Varying an antibody against an LprI domain protein

The target is the lysozyme inhibitor LprI N-terminal domain-containing protein from Hypericibacter adhaerens: MLAAVLAGATFARAEAGSSERDQQYAAWRDTYYGANVIEYCGLVSEEVKDGFRRKVRFLRAWSELPPAIEWRIRVWAAVRADYQYLDHSLGGHRIWCESDGLTAVRSFLAFRERELAKEAGE

The starting antibody Fv follows, numbered sequentially along each chain, with H: marking heavy residues, L: light residues and no prefix the target's: VH: EVQLVESGGGVVQPGGSLRLSCAASGFTLSGQYMHWVRQAPGKGLEWVSVILALGSYKYYADSVKGRFSISRDDSKNSLYLQMNSLRTEDTALYYCAKDTRWGIDSNDRFLFAIDVWGQGTTVTVSS VL: QSVLTQPPSASGTPGQRVTISCSGSSSNFGSPYINWYQQLPGTAPKLLIYSNNKRPSGVPDRFSGSKSGTSASLAISGLQSEDEADYYCAAYENGVFPVFGGGTKLTVL

A model of the two together, with the target as the first chain:
């Protein structure tokens, strides 16, 4: 309750400082990058997709970006994932999928579980 | 002996269509980011489109979005640009171009550059 | 959406040093790296400088690049008549979208 109220009030204000804006952009980038890595690594599941959709809804409420800026972030995330997929020569893609891929899976599943727990305790 | 050779240019009326082709030789197209860049007569360079290495992601300049479609066929070592609903302002020399993909720096900034250009194919849209 | 501004023309005499400026900034998500292209009359562009100050194989060391903040510069020392060309600076928007400056026509007097 307290953390959610402080976060909502802080992030509801437009024209946040550069440090807060950097945090908002990073959250969007990590979310879209993680989604792309999951796709490239074949780690998609219905639960992971649900976690991703829930995370994007949260980000829009917390840090609404102009559509053009969100699109730029999605492009960057796609390019980074595509580059990393192609750049992994030693051990193929396995090391990358076991690091960035599993990190993204855990993040989306944990977010989903927290939201489901909230809904059930309502 | 790295080369890109464009073809398929010509003269068309407004509303017409053309399909440009680009044959790559001296390197494997697979794994490369490929661009179309155009240059109107007497004007500067204008980026048109890019296709990423896996072909899943394609991006377009706002001026051509919805009218142009980039594609690749790695088995033929070839890049394509389908141009529909052509307008007089699309008149230009169209270059096929290869991106380097040299790296990502320690701050996650891309170290990209276009390192190979074709000679271009001319598209003229006039009544 | 970034705009890269170049002077429309520059000139020099053989043996001189000439600089061509490129000013402006990429977006917050653009690459901070400036590339330079040379376009000789009637030919395709050629990569001249990448990553602000690096030369591809085959480009003479009399071509050099620099960048400070939102300003970049191409320098040509020991100017030669064959350097008469159009020069374009470029940056990437959103990591993969090249944005070109308007170009500078260099005349060698």
């Amino acid at each position: 309750m307290l953390a959610a109220v402080l976060a909502g009030a802080t992030f509801a204000r437009a024209e946040a400082g550069s440090s807060e804006r950097d945090q908002q952009y990073a959250a969007w980038r990590d979310t879209y990058y993680g989604a792309n890595v999951i796709e490239y690594c074949g780690l998609v599941s219905e639960e992971v997709k649900d976690g991703f959709r829930r995370k994007v809804r949260f980000l829009r409420a917390w840090s609404e970006l102009p559509p053009a800026i969100e699109w730029r972030i999605r492009v960057w995330a796609a390019v980074r994932a595509d580059y990393q997929y192609l750049d992994h020569s030693l051990g193929g893609h396995r090391i990358w999928c076991e690091s960035d891929g599993l990190t993204a899976v855990r993040s989306f599943l944990a977010f989903r579980e927290r939201e489901l727990a909230k809904e059930a305790g309502e | 002996e790295v080369q890109l050779v464009e073809s398929g240019g010509g003269v068309v009326q407004p509303g017409g269509s053309l399909r440009l082709s680009c044959a790559a030789s001296g390197f494997t197209l697979s794994g490369q980011y490929m661009h179309w860049v155009r240059q109107a007569p007497g004007k500067g360079l204008e980026w048109v489109s890019v296709i990423l290495a896996l072909g899943s992601y394609k991006y377009y300049a706002d001026s051509v979005k919805g009218r142009f479609s980039i594609s690749r066929d790695d088995s033929k070592n070839s890049l394509y640009l389908q141009m529909n609903s052509l307008r007089t302002e699309d008149t230009a020399l169209y270059y096929c171009a290869k991106d380097t993909r040299w790296g990502i720096d320690s701050n996650d900034r891309f170290l990209f550059a276009i390192d190979v250009w074709g000679q271009g194919t001319t598209v003229t849209v006039s009544s | 959406q970034s705009v890269l501004t170049q002077p429309p023309s520059a000139s020099g005499t053989p043996g001189q040093r000439v600089t061509i400026s490129c000013s402006g900034s990429s977006s917050n998500f653009g690459s901070p790296y400036i590339n330079w292209y040379q376009q000789l009359p009637g030919t395709a562009p050629k990569l001249l400088i990448y990553s602000n100050n690096k030369r591809p194989s085959g480009v003479p060391d009399r071509f050099s690049g620099s960048k400070s903040g939102t300003s970049a510069s191409l320098a040509i020392s020991g100017l030669q008549s064959e350097d008469e060309a159009d020069y374009y600076c470029a940056a990437y928007e959103n990591g993969v979208f090249p944005v070109f400056g308007g170009g500078t026509k260099l005349t060698v007097l």

All structures here are computed, and every outcome comes from comparing predicted interfaces rather than from measurement.

The first trial, H:S56Y, is predicted to leave binding about the same. H:Ser56, in CDR-H2, has no consistent contact with the target, and the much larger tyrosine finds none either. The extra ring seems to have nothing to lean on, so the starting design remains the reference, the best design so far.

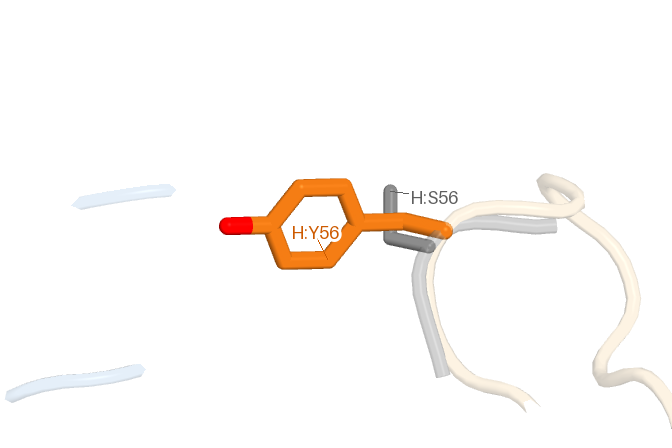
The site of H:S56Y, with no target residue near enough to draw; close-ups show the old side chain in gray, the new one in orange and target residues in blue. These views use one predicted model apiece and draw its polar contacts as dashes; the discussion ignores those that don't recur across predictions.

H:Y33N, in CDR-H1, is predicted to improve binding. The tyrosine rests against Asp82 and hydrogen-bonds to it, while the shorter asparagine only grazes it. Asp82 gains another partner in H:Leu54, which now presses against it and forms a backbone hydrogen bond. L:Phe29 also reaches Arg72, though H:Ala53 loses Leu86 and H:Tyr57 loses Tyr40. Removing the ring may let CDR-H2 settle around the aspartate, whose carboxylate is a good acceptor for backbone amides. The swap joins the reference.

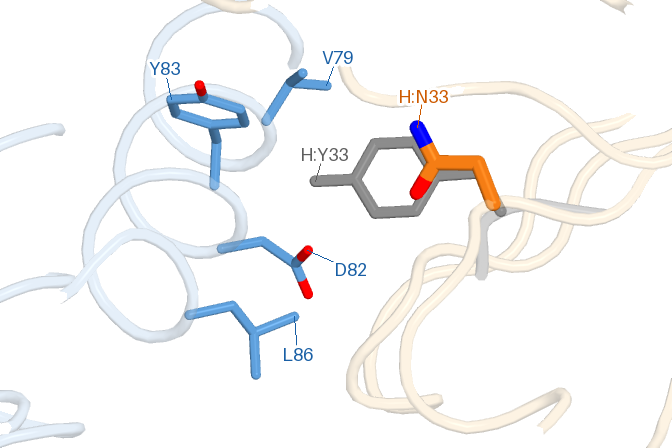
H:Y33N beside the target's Val79, Asp82, Tyr83 and Leu86.

The pair H:S56L/L:V96L is predicted to impair binding severely. In the reference, H:Ser56 brushes Tyr40, and L:Val96 in CDR-L3 sits against Val79. With both leucines in place, the model cannot position the antibody reliably, so there are no new contacts to interpret. A longer side chain could crowd the fit against Val79, but neither swap is tested alone and the blame cannot be divided. Both are dropped.

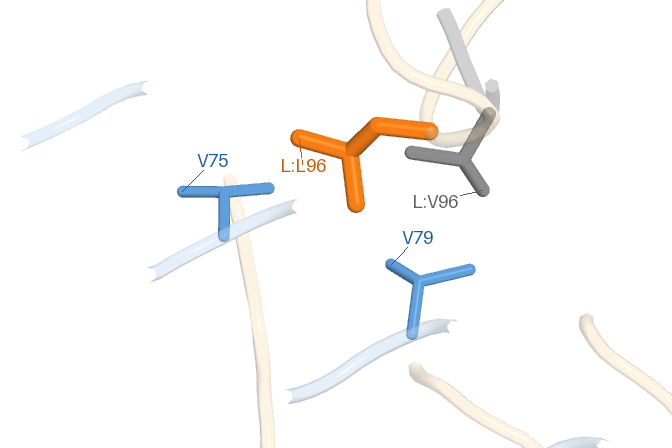
L:V96L, one swap of the pair, with the target's Val75 and Val79.

With L:F97I, the prediction is for impaired binding. The CDR-L3 phenylalanine spans Trp71 and Val75, whereas isoleucine reaches only Trp71. Nearby, L:Phe29 loses Ile69, L:Glu93 stops packing against Arg72, and L:Asn94 loses its hydrogen bond to the Arg72 backbone. Isoleucine is still hydrophobic, but it apparently lacks the breadth to cover this patch as the flat ring does. The phenylalanine stays.

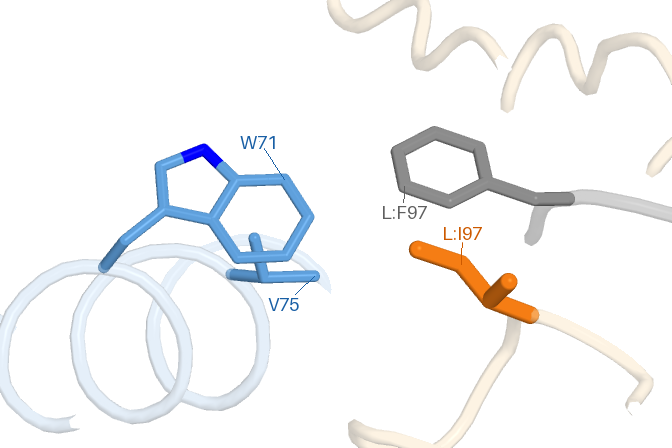
L:F97I next to the target's Trp71 and Val75.

H:Y57F removes a single hydroxyl from CDR-H2 and is predicted to impair binding. The tyrosine lies against Ala78 and hydrogen-bonds to Asn36. Phenylalanine keeps the first contact but cannot make the second, and L:Glu93 also loses its packing on Arg72. The likeliest reading is that the amide of Asn36 benefits from a polar partner here. The reference is unchanged.

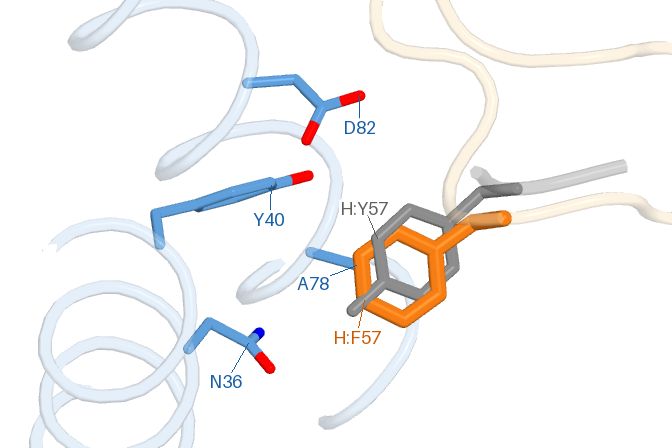
H:Y57F among the target's Asn36, Tyr40, Ala78 and Asp82.

Reversing a charge in CDR-H3 with H:D108K is predicted to impair binding. The aspartate nestles against Trp76 and Arg80 and forms a salt bridge with the arginine. Lysine makes no lasting contact, as might be expected of a positive side chain facing another. The losses extend along the loop, with H:Arg101 leaving Leu86 and H:Ile104 leaving Tyr83, and the L:Glu93 packing on Arg72 goes too. The aspartate is kept.

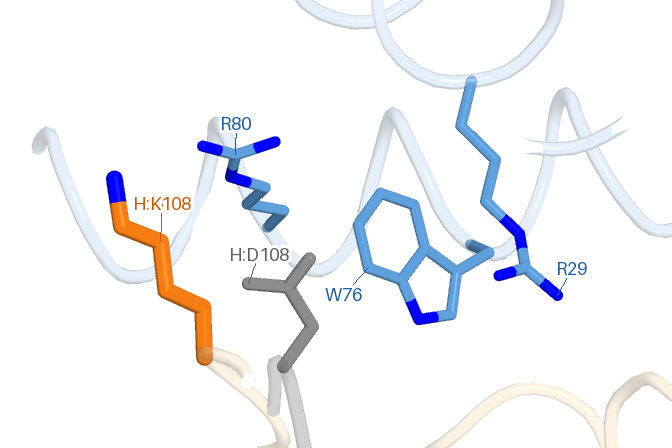
H:D108K with the target's Arg29, Trp76 and Arg80.

L:F97N is predicted to impair binding heavily. It replaces the ring covering Trp71 and Val75 with a small polar amide, and the model no longer settles on a dependable arrangement of the complex. Together with the isoleucine result, this suggests an order of preference: a broad hydrophobic ring suits the patch best, a smaller hydrophobic group less well, and a small polar one poorly. The swap is discarded.

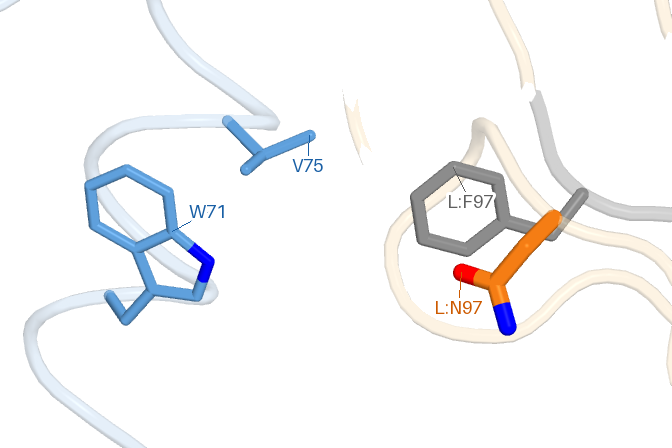
L:F97N alongside the target's Trp71 and Val75.

For H:Y57K, the model predicts impaired binding. Lysine keeps both of the tyrosine's contacts, the hydrogen bond to Asn36 and the packing on Ala78, and adds a salt bridge to Asp82. However, H:Leu54 loses its backbone hydrogen bond to that same aspartate. In the light chain, L:Phe29 gains Tyr25, but L:Glu93 and L:Asn94 each give up a contact with Arg72. The lysine may be competing with the loop backbone for Asp82, and it is also more flexible than a ring. Reaching Asn36 is evidently not enough by itself, and the tyrosine stays.

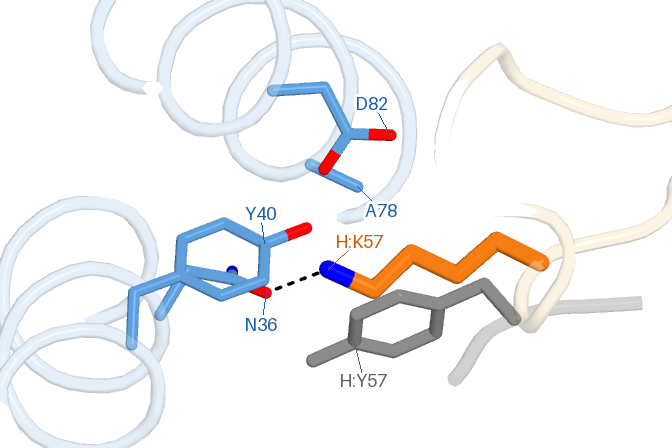
H:Y57K near the target's Asn36, Tyr40, Ala78 and Asp82.

The small CDR-L3 change L:N94D is predicted to impair binding. The asparagine hydrogen-bonds to both the side chain and the backbone of Arg72, and lies against Arg72 and Val75. Aspartate stays against the arginine and forms a salt bridge, but it gives up Val75 and, lacking the amide's donor group, the backbone bond. Its neighbor L:Glu93 loses both its packing and its own salt bridge with Arg72, while L:Asn28 gains the arginine and L:Phe29 loses Ile69. The new charge pair thus seems merely to replace an existing one, and the swap is not kept.

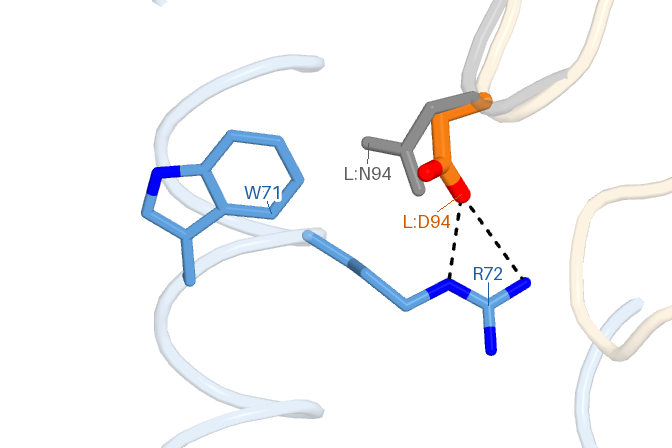
L:N94D with the target's Trp71 and Arg72, the old binder overlaid on the new pose.

Shortening a CDR-H3 side chain with H:R101N is predicted to impair binding. The arginine stretches across Tyr83 and Leu86, while asparagine only skims Tyr83, and H:Phe112 loses its contact with that tyrosine too. An arginine offers a long carbon stem and a flat tip for packing as well as a charge, and asparagine is probably too short to stand in. The reference keeps its arginine.

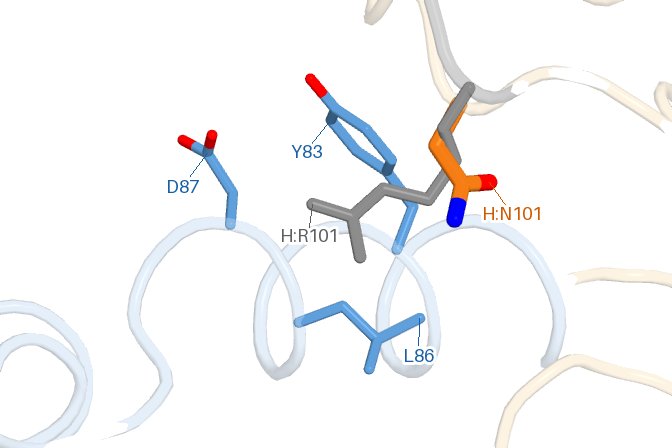
H:R101N beside the target's Tyr83, Leu86 and Asp87.

H:Y59F, in CDR-H2, is predicted to impair binding. The tyrosine rests on Val75, and phenylalanine holds that contact while adding Trp71. The only losses are in the light chain, where L:Phe29 leaves Ile69 and L:Glu93 stops packing against Arg72. With no hydrogen bond to the target lost, the local contacts do not explain the result. The swap is set aside.

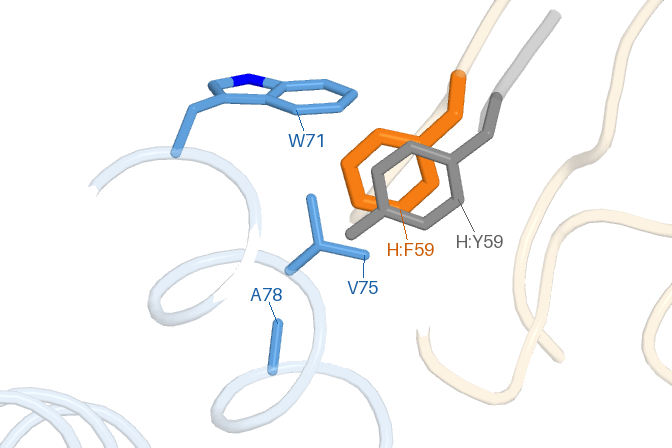
H:Y59F with the target's Trp71, Val75 and Ala78.

L:G95V is predicted to improve binding greatly. The CDR-L3 glycine has no side chain and no stable hold on the target, whereas valine fits against Val75, Trp76 and Val79, which lie together on one face of a helix. H:Leu52 moves from Asp82 to Ala78, H:Ile104 loses Tyr83, and H:Asp108 loses its salt bridge to Arg80. Covering this hydrophobic patch appears to outweigh those losses comfortably, and valine may also stiffen the loop. The reference now carries H:Y33N/L:G95V.

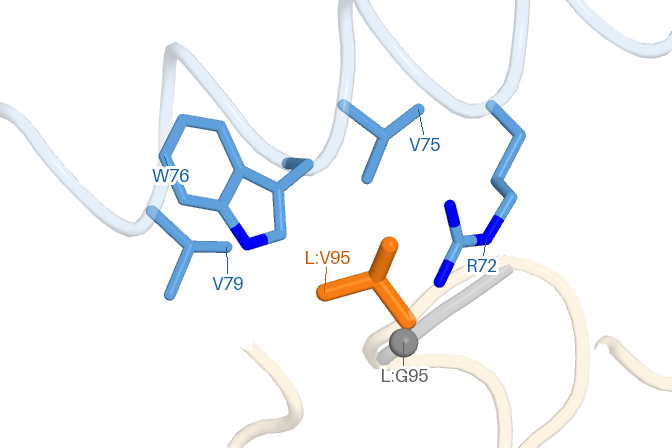
L:G95V with the target's Arg72, Val75, Trp76 and Val79, the old binder overlaid on the new pose.

Together, H:Y57H/H:W102I are predicted to improve binding. Histidine preserves the tyrosine's hydrogen bond to Asn36 and its contact with Ala78, though it no longer packs against Asn36. It combines a ring with a polar group, which neither phenylalanine nor lysine does. In CDR-H3, H:Trp102 only just reaches Tyr83, isoleucine makes no regular contact, and H:Phe110 loses Tyr83. No new contact accounts for the gain, and neither swap can be credited alone. Both enter the reference.

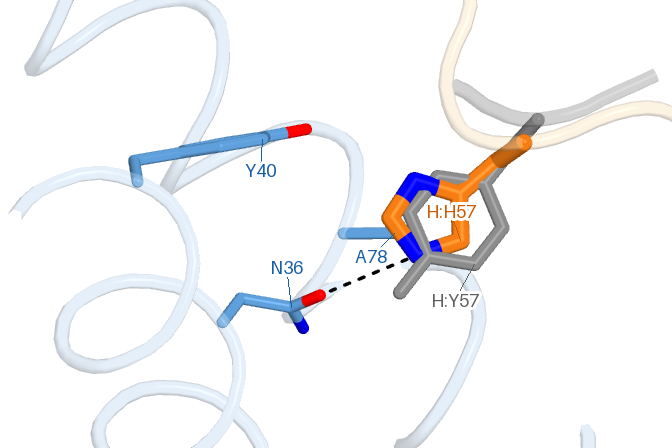
H:Y57H, one swap of the pair, with the target's Asn36, Tyr40 and Ala78.

The combination H:A53H/L:F97N is predicted to impair binding sharply. H:Ala53 in CDR-H2 bonds to Asp82 through its own backbone, while histidine bonds to the target's backbone there and lies against Asp82, Tyr83 and Leu86. L:Asn97 loses the phenylalanine's contact with Val75, and the antibody shifts on the target. H:Ser56 gains a hydrogen bond to Tyr40 and L:Glu93 a backbone one to Arg72, but H:Leu52 leaves Ala78, and H:Leu54 loses Leu86 and its backbone bond to Asp82. L:F97N was very damaging alone in an earlier reference and could explain this result, leaving the histidine's own effect unknown. Neither is kept.

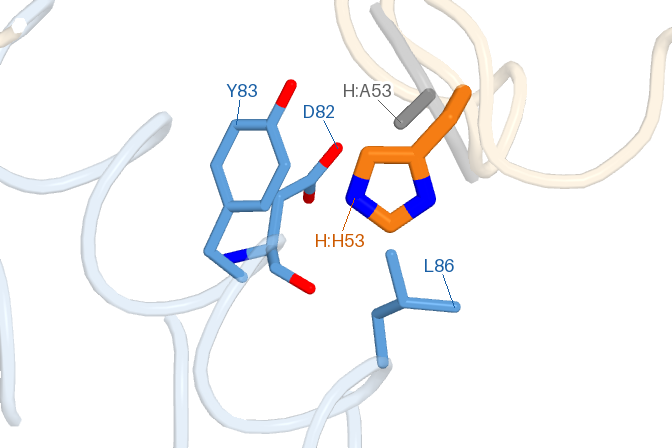
H:A53H, one swap of the pair, with the target's Asp82, Tyr83 and Leu86, the old binder overlaid on the new pose.

The best design overall carries H:Y33N/H:Y57H/H:W102I/L:G95V, has a confidently modelled interface, and is predicted to bind far better than the start: VH: EVQLVESGGGVVQPGGSLRLSCAASGFTLSGQNMHWVRQAPGKGLEWVSVILALGSHKYYADSVKGRFSISRDDSKNSLYLQMNSLRTEDTALYYCAKDTRIGIDSNDRFLFAIDVWGQGTTVTVSS VL: QSVLTQPPSASGTPGQRVTISCSGSSSNFGSPYINWYQQLPGTAPKLLIYSNNKRPSGVPDRFSGSKSGTSASLAISGLQSEDEADYYCAAYENVVFPVFGGGTKLTVL

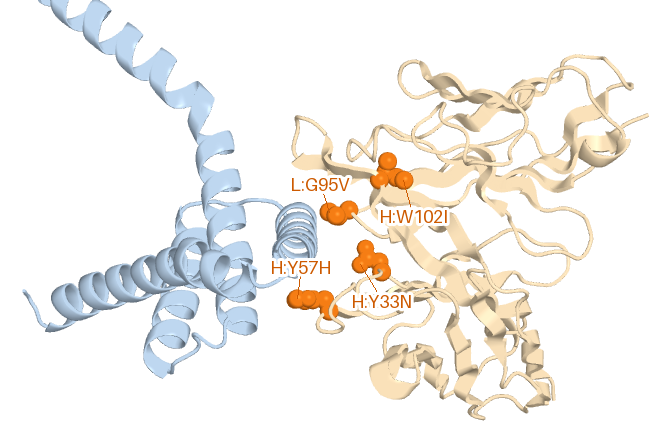
The whole final complex, with the target in pale blue, the binder in pale orange and the side chains that differ from the start as orange spheres.

Against this helical site, the predictions favor hydrophobic cover of Val75, Trp76 and Val79. A compact valine at L:95 touches all three and gives the largest predicted gain. Around it, L:Phe97 and H:Tyr59 cover Val75, L:Val96, H:Leu52 and H:Phe112 meet Val79, and H:Phe110 spans Trp76, Val79 and Arg80.

The polar parts of the site appear to want carefully placed partners. Asp82 takes backbone hydrogen bonds from H:Ala53 and H:Leu54, with the leucine also covering Tyr40, Tyr85 and Leu86. The predictions prefer a small asparagine at H:33, which bonds to Tyr83 in the final model, and a hydrogen-bonding ring, tyrosine or histidine, at H:57 facing Asn36. They also favor the long H:Arg101, which finally lies on Tyr83 and pairs with Asp87, and the acidic H:Asp108, which finally pairs with Arg29.

The changes they disfavor are a smaller or polar residue at L:97, a positive charge at H:108, a short side chain at H:101, phenylalanine at H:57 or H:59, and leucines at H:56 and L:96 together. They also caution against adding a salt bridge at the cost of existing bonds, as lysine at H:57 and aspartate at L:94 both do.